# Substitutions in a minibinder against translation initiation factor IF-3

The target is translation initiation factor IF-3 from Actinomycetota.

Target sequence: MPEVRLVGPNGEQVGIVRVEDALRLAEEADLDLVEVAPDARPPVAKLMDFGKFKYESAMKARDARRNQANTVLKEIRFRLKIDPHDYGTKKGHVERFLTAGDKVKVMIMFRGREQSRPEMGMRLLQRLADDVAELGHVESTPRLDGRNMTMVIAPHRKKAEARDDARREKERRRVEEGDSADEAPQTSAPTS

Starting binder sequence: MEEREADFVFRPRALGVVIRLYSSRRDPRPPEGFSAFRFRDGDRVYIVAVEGDRELDEEIMLYVLEVARRLGNDEAYRALLRALAAR

The predicted pose of the binder on its target:
Amino acid sequence: MPEVRLVGPNGEQVGIVRVEDALRLAEEADLDLVEVAPDARPPVAKLMDFGKFKYESAMKARDARRNQANTVLKEIRFRLKIDPHDYGTKKGHVERFLTAGDKVKVMIMFRGREQSRPEMGMRLLQRLADDVAELGHVESTPRLDGRNMTMVIAPHRKKAEARDDARREKERRRVEEGDSADEAPQTSAPTS
Amino acid sequence: MEEREADFVFRPRALGVVIRLYSSRRDPRPPEGFSAFRFRDGDRVYIVAVEGDRELDEEIMLYVLEVARRLGNDEAYRALLRALAAR
Repeated sequence: MPEVRLVGPNGEQVGIVRVEDALRLAEEADLDLVEVAPDARPPVAKLMDFGKFKYESAMKARDARRNQANTVLKEIRFRLKIDPHDYGTKKGHVERFLTAGDKVKVMIMFRGREQSRPEMGMRLLQRLADDVAELGHVESTPRLDGRNMTMVIAPHRKKAEARDDARREKERRRVEEGDSADEAPQTSAPTS
Repeated sequence: MEEREADFVFRPRALGVVIRLYSSRRDPRPPEGFSAFRFRDGDRVYIVAVEGDRELDEEIMLYVLEVARRLGNDEAYRALLRALAAR
């Protein structure tokens, strides 16, 4: 039964038409046909404008949304008056998480009167951000959240990339210092 | 085997193919005669299936992502984003 309820690109109700006619209308208008409710009887189809689809812009949007949709967030907690040894230990954890491609939520836990001096927490968080800058960048700047100050650091390399790259990047860089760095080897085709 | 209705069917004129998106909490199989990319996200399995001579590639996946966005299918949109980001 080759009929569809056709909807225009701006929501216009065109009506029930034959699929062949819907396809002809789409072709004449330089639009694309999408069956948005294939289970309806008749199926509902919408005309959409993909004439200006831009692969590179879609790639950028994908990458931006992936960063927002990332569900793995490691957490590290600091006291404001952390001694140098404990700082080094916790920084080491942050470094490991970032190297593994994980985001890190860093929290300063204030006690008592410390809450009246949030600038001290900001300085500590900025210090940490600077110390790990080769591994990650600040995604969320320091903000007070109740009795805590929080910052989020995102890794430079994604989790999958981090696994593949970390093993040999140090060695490859050392070998290639005499060569041109202008190589972009490979196809990025997502198959299978 | 089991007949699963597609979440949507897309017929991009620029590509000359028919693209289908399926999702299910079960473990559906790709339709016969289609090039397919199957992945799990949470408790759902998603299948992008392409009929025609076109190989299923990143361009096709980006079209599917855009359709999901325009339809407001947030669950499929985020699942597709995660799948593309993992590649």

Every structure and binding outcome described here is a computational prediction, not a measurement.

## Variant 1

Changing binder Ala36 to Phe, Leu56 to Gln, Glu58 to Lys and Leu81 to Val gives a poorer predicted binder than the template, the best design so far and here the starting sequence. Ala36 and Leu56 only graze the target's C-terminal end, while Glu58 and Leu81 have no stable partner. The variant cannot be placed confidently, which those sparse contacts do not explain.

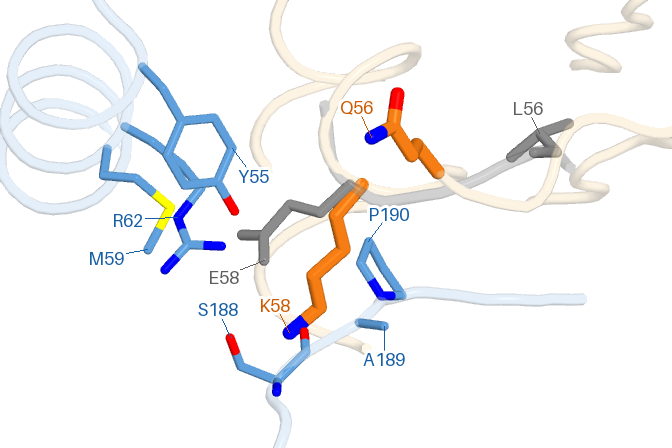
Glu58 to Lys and Leu56 to Gln, overlaid on the template pose near target Tyr55, Met59 and Pro190, with old side chains gray, new ones orange and target residues blue. In every panel, a dashed line is a polar contact in that particular model; the description keeps to bonds found in a majority of the models.

## Variant 2

Glu5 to Asn, Ala14 to His, Asp57 to Val and Tyr63 to Ile are together predicted to be neutral, and the template stays. Asn5 still touches target Asp39, without the like-charge clash, but Ile63 loses the tyrosine's contacts with target Phe50 and Phe53. The pose shifts, bringing binder Arg11 against target Leu23 and Leu33. Gains and losses may cancel.

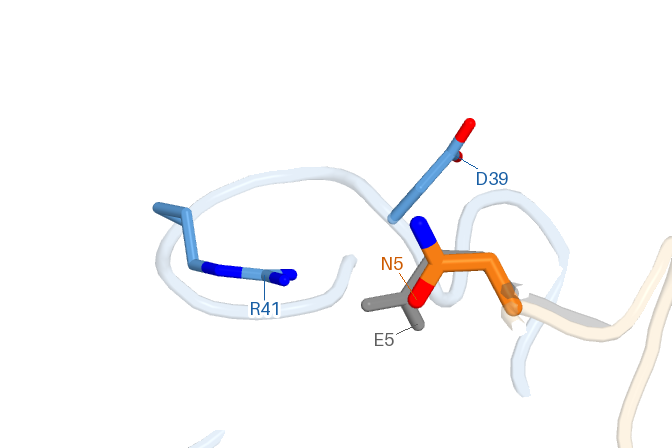
Glu5 to Asn near target Asp39 and Arg41, with the old binder superposed on the new pose.

## Variant 3

With Leu62 to Phe and Arg70 to Glu, both in the binder's first helix, the design ranks lower and is set aside. Leu62 only brushes target Phe53, whereas Arg70 lies against target Met48 and Phe50 and hydrogen-bonds to the Asp49 backbone. No reliable pose emerges. A shorter, acidic side chain plausibly cannot replace the arginine, though Phe62 may contribute.

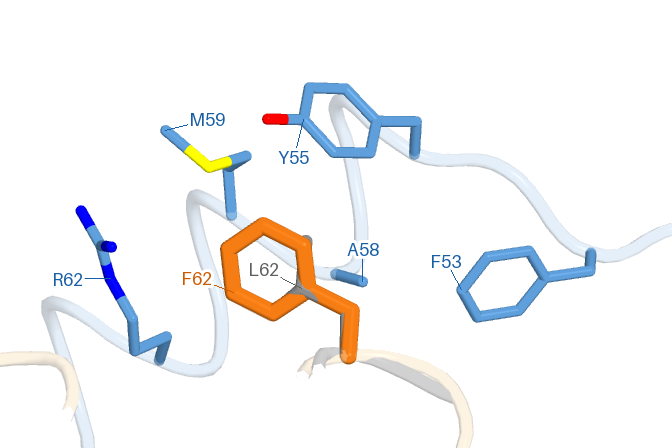
Leu62 to Phe, overlaid on the template pose near target Phe53, Tyr55 and Ala58.

## Variant 4

Arg13 to Ile with Glu59 to Gln weakens predicted binding, so neither is kept. From the loop after the binder's first strand, Arg13 touches target Glu27, forms a salt bridge with Asp30 and hydrogen-bonds to the Leu31 backbone. Glu59 has no stable partner. The pose becomes uncertain, probably because isoleucine offers this acidic patch neither charge nor side-chain hydrogen bonds.

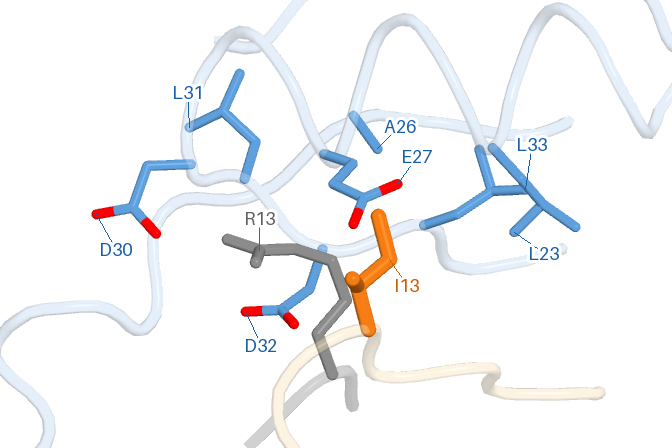
Arg13 to Ile, overlaid on the template pose near target Glu27, Asp30, Leu31 and Asp32.

## Variant 5

Pro12 to Met, Glu58 to Val, Val67 to Glu and Leu81 to Ile are jointly predicted to be deleterious, and the template stands. Of the original residues, only Val67 makes a firm contact, with target Phe50. A carboxylate against that ring could explain why no dependable pose is found, as could a looser binder loop without Pro12.

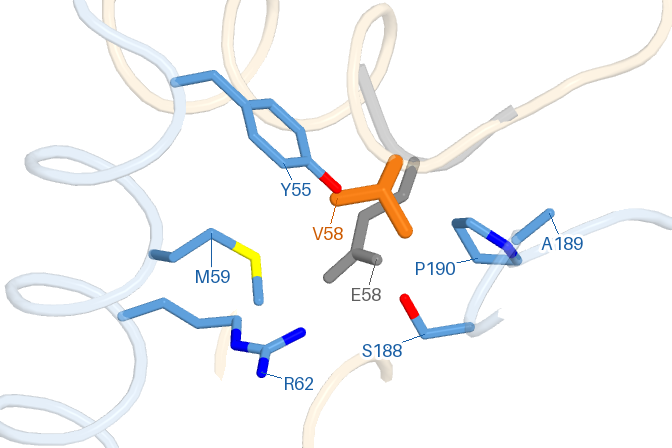
Glu58 to Val, overlaid on the template pose near target Tyr55, Met59 and Arg62.

## Variant 6

Arg11 to Tyr, on its own, ranks higher and becomes the template. This first-strand position keeps its backbone hydrogen bond with target Leu33. The salt bridge to target Glu35 becomes a hydrogen bond, and the ring rests against target Leu23, Leu33 and Glu35. Tyrosine seems to suit a site that is partly greasy and partly polar. The pose also shifts, pairing binder Glu59 with target Lys54.

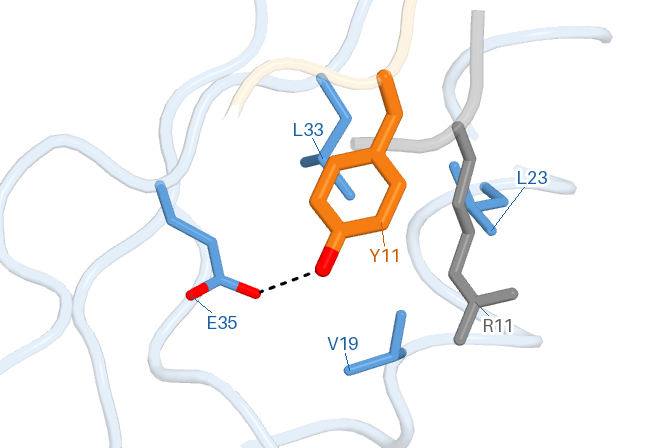
Arg11 to Tyr among target Val19, Leu23, Leu33 and Glu35.

## Variant 7

Predicted binding is much weaker with Val9 to Glu and Arg38 to Met, and both are dropped. Val9 pairs its backbone with target Glu35 and touches both that residue and Pro38, while Arg38 has no stable target contact. The variant has no trustworthy pose. Repulsion between Glu9 and target Glu35 is the likelier cause, though it is not tested separately.

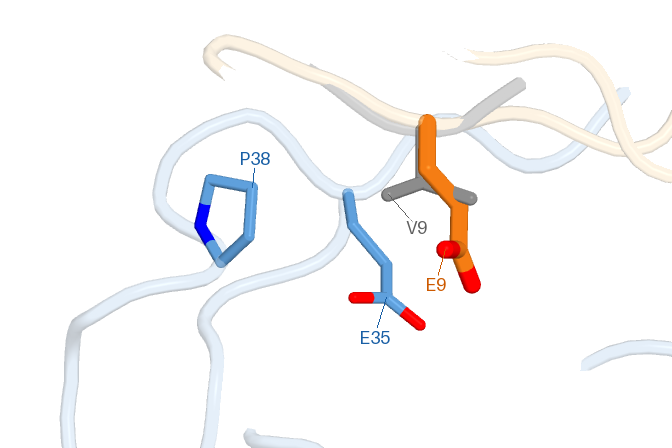
Val9 to Glu, overlaid on the template pose beside target Glu35 and Pro38.

## Variant 8

Asp7 to Gln and Ala14 to Glu make a better predicted binder, and both are carried forward. Gln7, like the aspartate, only skims the target's strand, and Glu14 just reaches target Lys54. As the pose shifts, binder Ala6 meets target Pro38 and binder Leu71 regains target Met48. Removing an acid near target Glu35 might help, but such light contacts leave the reason unclear.

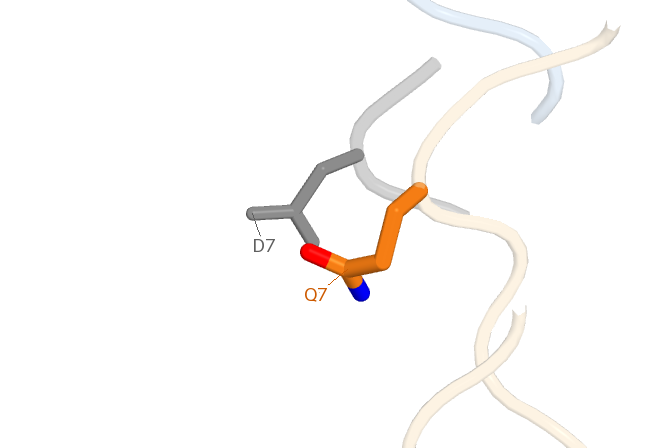
Asp7 to Gln, with no target residue close enough to be drawn.

## Variant 9

Gln7 to Phe with Phe8 to Gln ranks far lower, leaving the template unchanged. Both first-strand residues lie only loosely against the target around Glu35 and Pro38, yet the variant cannot be docked with confidence. Swapping the polar and hydrophobic side chains may upset how the strand sits in the binder's own fold.

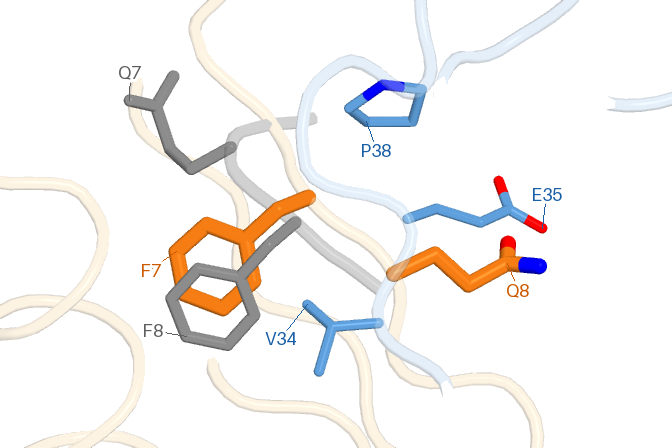
Phe8 to Gln and Gln7 to Phe, overlaid on the template pose near target Val34, Glu35 and Pro38.

## Variant 10

Combining Gln7 to Gly, Leu65 to Tyr, Val67 to Ile and Leu71 to Ala is predicted to be strongly deleterious, and none is retained. In the template, Leu71 covers target Val36 and Met48, and Val67 meets target Phe50. The variant's placement is unreliable. Alanine would leave that hydrophobic patch underfilled and glycine could loosen the strand, but the effects cannot be separated.

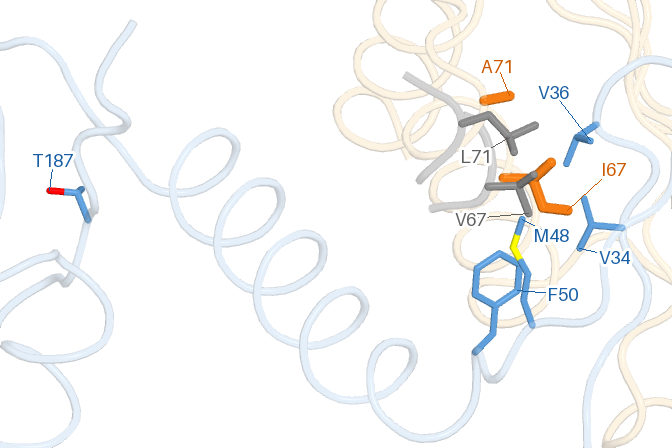
Leu71 to Ala and Val67 to Ile near target Val34, Val36, Met48 and Phe50.

## Variant 11

Phe10 to Met and Glu66 to Ala strengthen predicted binding, giving a new template. Met10 keeps target Phe50 but gives up Asp32 and Val34, and binder Phe8 now meets that valine. Ala66 leaves target Phe50, stays against Phe53 and gains a backbone hydrogen bond to Ser57. A small, uncharged residue may let the two helices settle together, although either substitution could be responsible.

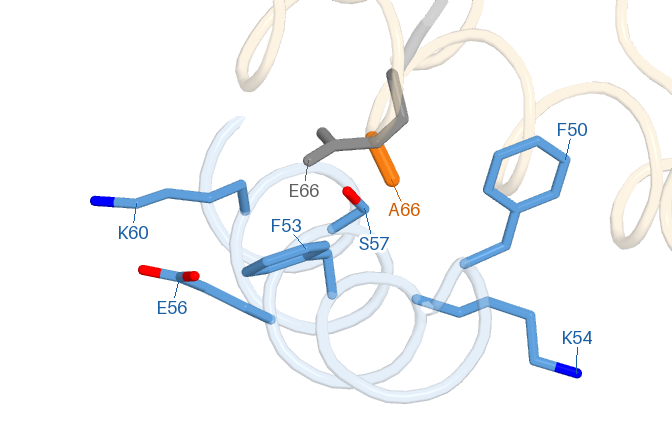
Glu66 to Ala near target Phe50, Phe53, Lys54 and Ser57.

## Variant 12

The variant with Phe8 to Leu, Val9 to Ile, Ser23 to Ala and Asn73 to Tyr ranks higher and takes over as template. Position 8 moves from target Val34 to Val36, Met10 moves from target Phe50 to Val34, and Ile9 preserves the valine's contacts. Binder Glu14 gains a salt bridge with target Lys54, and binder Tyr63 a hydrogen bond to target Asp32. Ala23 and Tyr73 have no stable target contact, so a better-seated strand is a reasonable, unproven explanation.

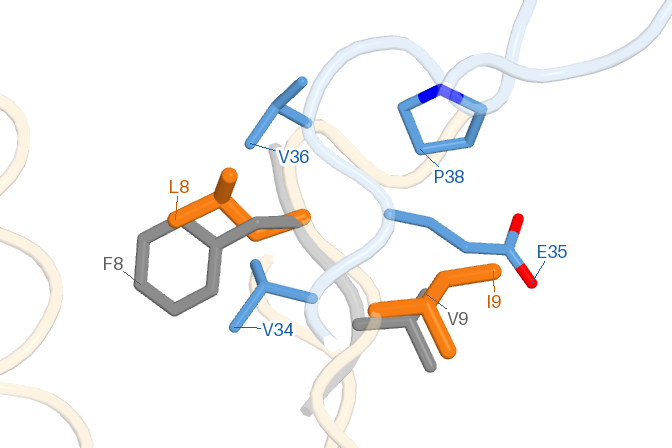
Val9 to Ile and Phe8 to Leu along target Val34, Glu35, Val36 and Pro38.

## Variant 13

Ile9 to Val, Tyr11 to Arg, Arg29 to Glu and Met61 to Ala yield a poorer predicted binder, which is discarded. Val9 holds the same contacts. Arg11 restores the salt bridge with target Glu35 and still reaches Leu23 and Leu33, but helix contacts with target Lys54, Glu56 and Ala61 disappear. This fits the preference for tyrosine in variant 6, though the other substitutions may contribute.

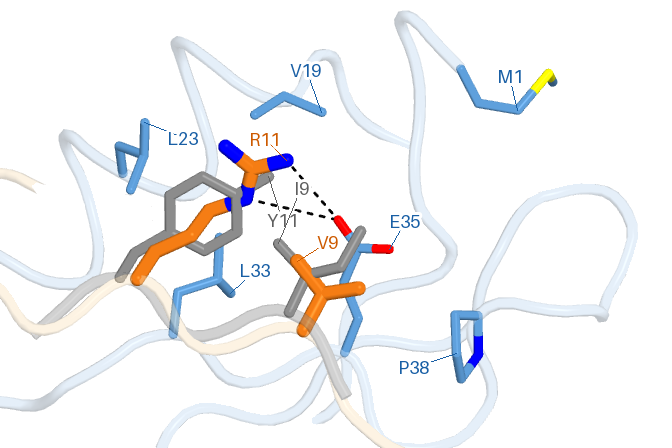
Tyr11 to Arg and Ile9 to Val near target Leu23, Leu33, Glu35 and Pro38.

## Variant 14

Arg13 to Asn, Glu14 to Gln, Arg70 to Leu and Leu71 to Arg rank far lower together, and the template remains. They remove the charges paired with target Asp30 and Lys54 and put a charge where leucine meets target Val36 and Met48. Arg70's long reach across target Met48, Phe50 and Phe53 goes too. Any of these could account for the lack of a credible pose.

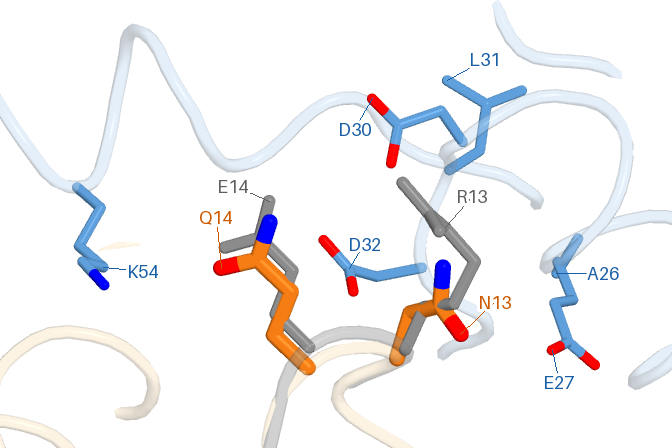
Arg13 to Asn and Glu14 to Gln near target Glu27, Asp30, Asp32 and Lys54.

## Variant 15

Leu8 to Tyr leaves predicted binding essentially unchanged, so leucine stays. Either side chain lies against target Val36, although the pose shifts and binder Arg13 loses touch with target Glu27. The position appears to accept an aliphatic or an aromatic residue, with no evident reward for extra bulk.

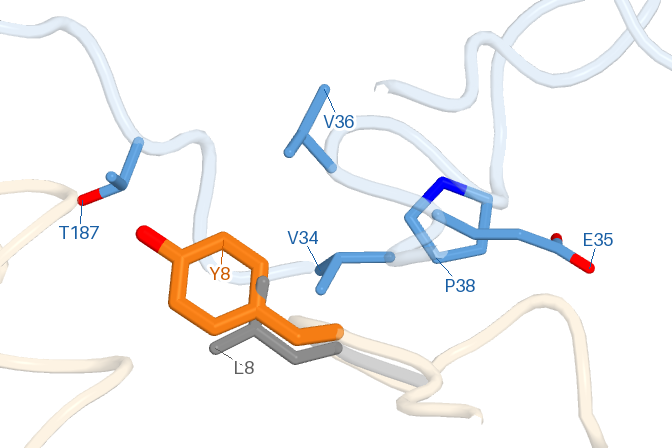
Leu8 to Tyr near target Val34, Glu35 and Val36, with the old binder superposed on the new pose.

## Variant 16

Val67 to Ala alone is predicted to be deleterious and is not adopted. Alanine still touches target Phe50, but binder Tyr63 loses its hydrogen bond and packing with target Asp32, and binder Arg13 turns from target Glu27 toward Asp32. Valine's extra methyl groups probably fill the space beside Phe50 and help hold the neighboring contacts in place.

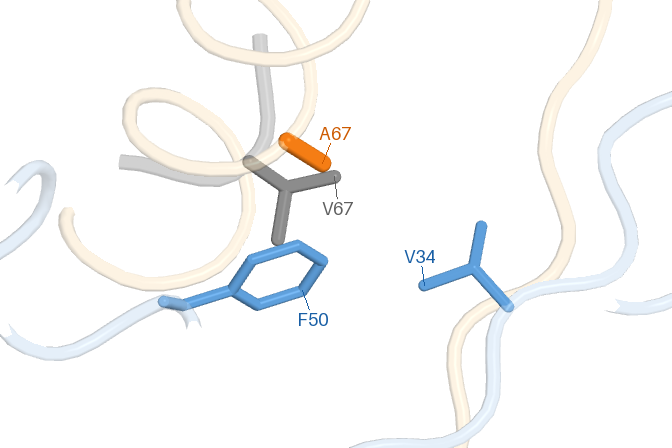
Val67 to Ala beside target Val34 and Phe50.

## Variant 17

Glu58 to Lys with Leu71 to Phe makes a far poorer predicted binder, and the template is kept. Lys58 forfeits a salt bridge with target Arg65. Phe71 adds target Val34 and Lys46 to the leucine's partners, Val36 and Met48, while helix contacts with target Phe53 and Lys54 are lost. Charge reversal, a ring too bulky for the site, or both may outweigh the added contacts.

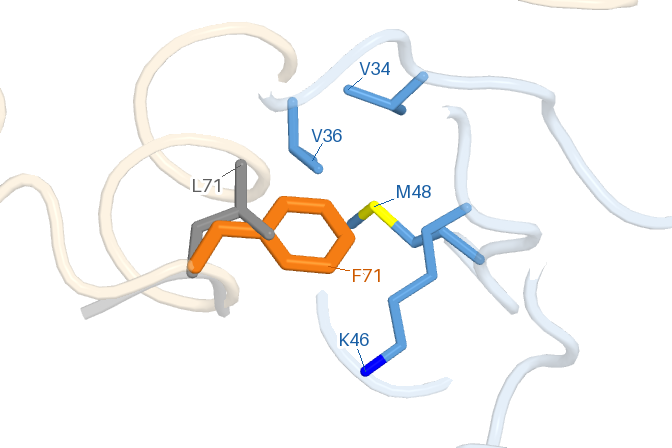
Leu71 to Phe among target Val34, Val36, Lys46 and Met48, with the old binder superposed on the new pose.

## The final design

Variant 12 is the best overall, carrying the substitutions of variants 6, 8, 11 and 12. It ranks far higher than the start, and its interface is predicted with confidence.

Final binder sequence: MEEREAQLIMYPRELGVVIRLYASRRDPRPPEGFSAFRFRDGDRVYIVAVEGDRELDEEIMLYVLAVARRLGYDEAYRALLRALAAR

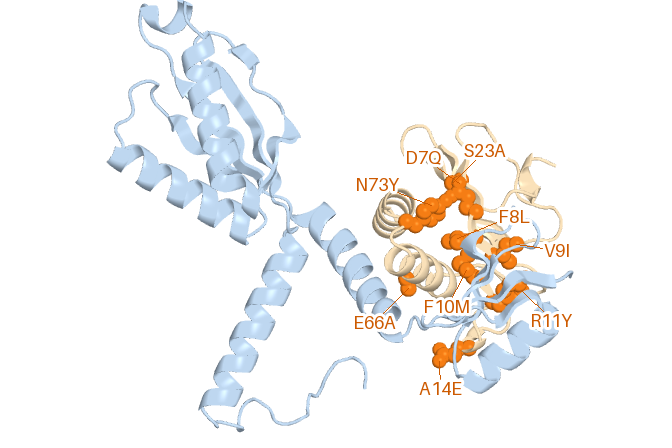
The final complex, with the target pale blue, the binder pale orange and side chains that differ from the start as orange spheres.

## What the predictions favor

The predictions favor a binder strand whose residues 9 and 11 pair through the backbone with target Glu35 and Leu33. Tyr11, covering target Leu23 and Leu33 while hydrogen-bonding to Glu35, is the one gain traced to a single substitution. Hydrophobic residues suit the rest of this stretch: Leu or Tyr at 8, Ile or Val at 9, and Met at 10. In the following loop, Arg13 and Glu14 complement target Asp30 and Lys54.

The binder's first helix covers target Val36, Met48, Phe50 and Phe53, using Tyr63, a small Ala66, Val67, a long Arg70 and a medium-sized Leu71. Binder Glu58 and Arg69 pair with target Arg65 and Glu56, and the second helix brings Leu81, Leu84 and Ala85 against the target helix around Ala61 and Ala64.

Shrinking Val67 to Ala is disfavored on its own. Evidence from combined substitutions also argues against an acid at 9, 67 or 70, glutamine at 8, lysine at 58, and replacing Arg13 or Leu71. Added contacts alone do not guarantee stronger predicted binding.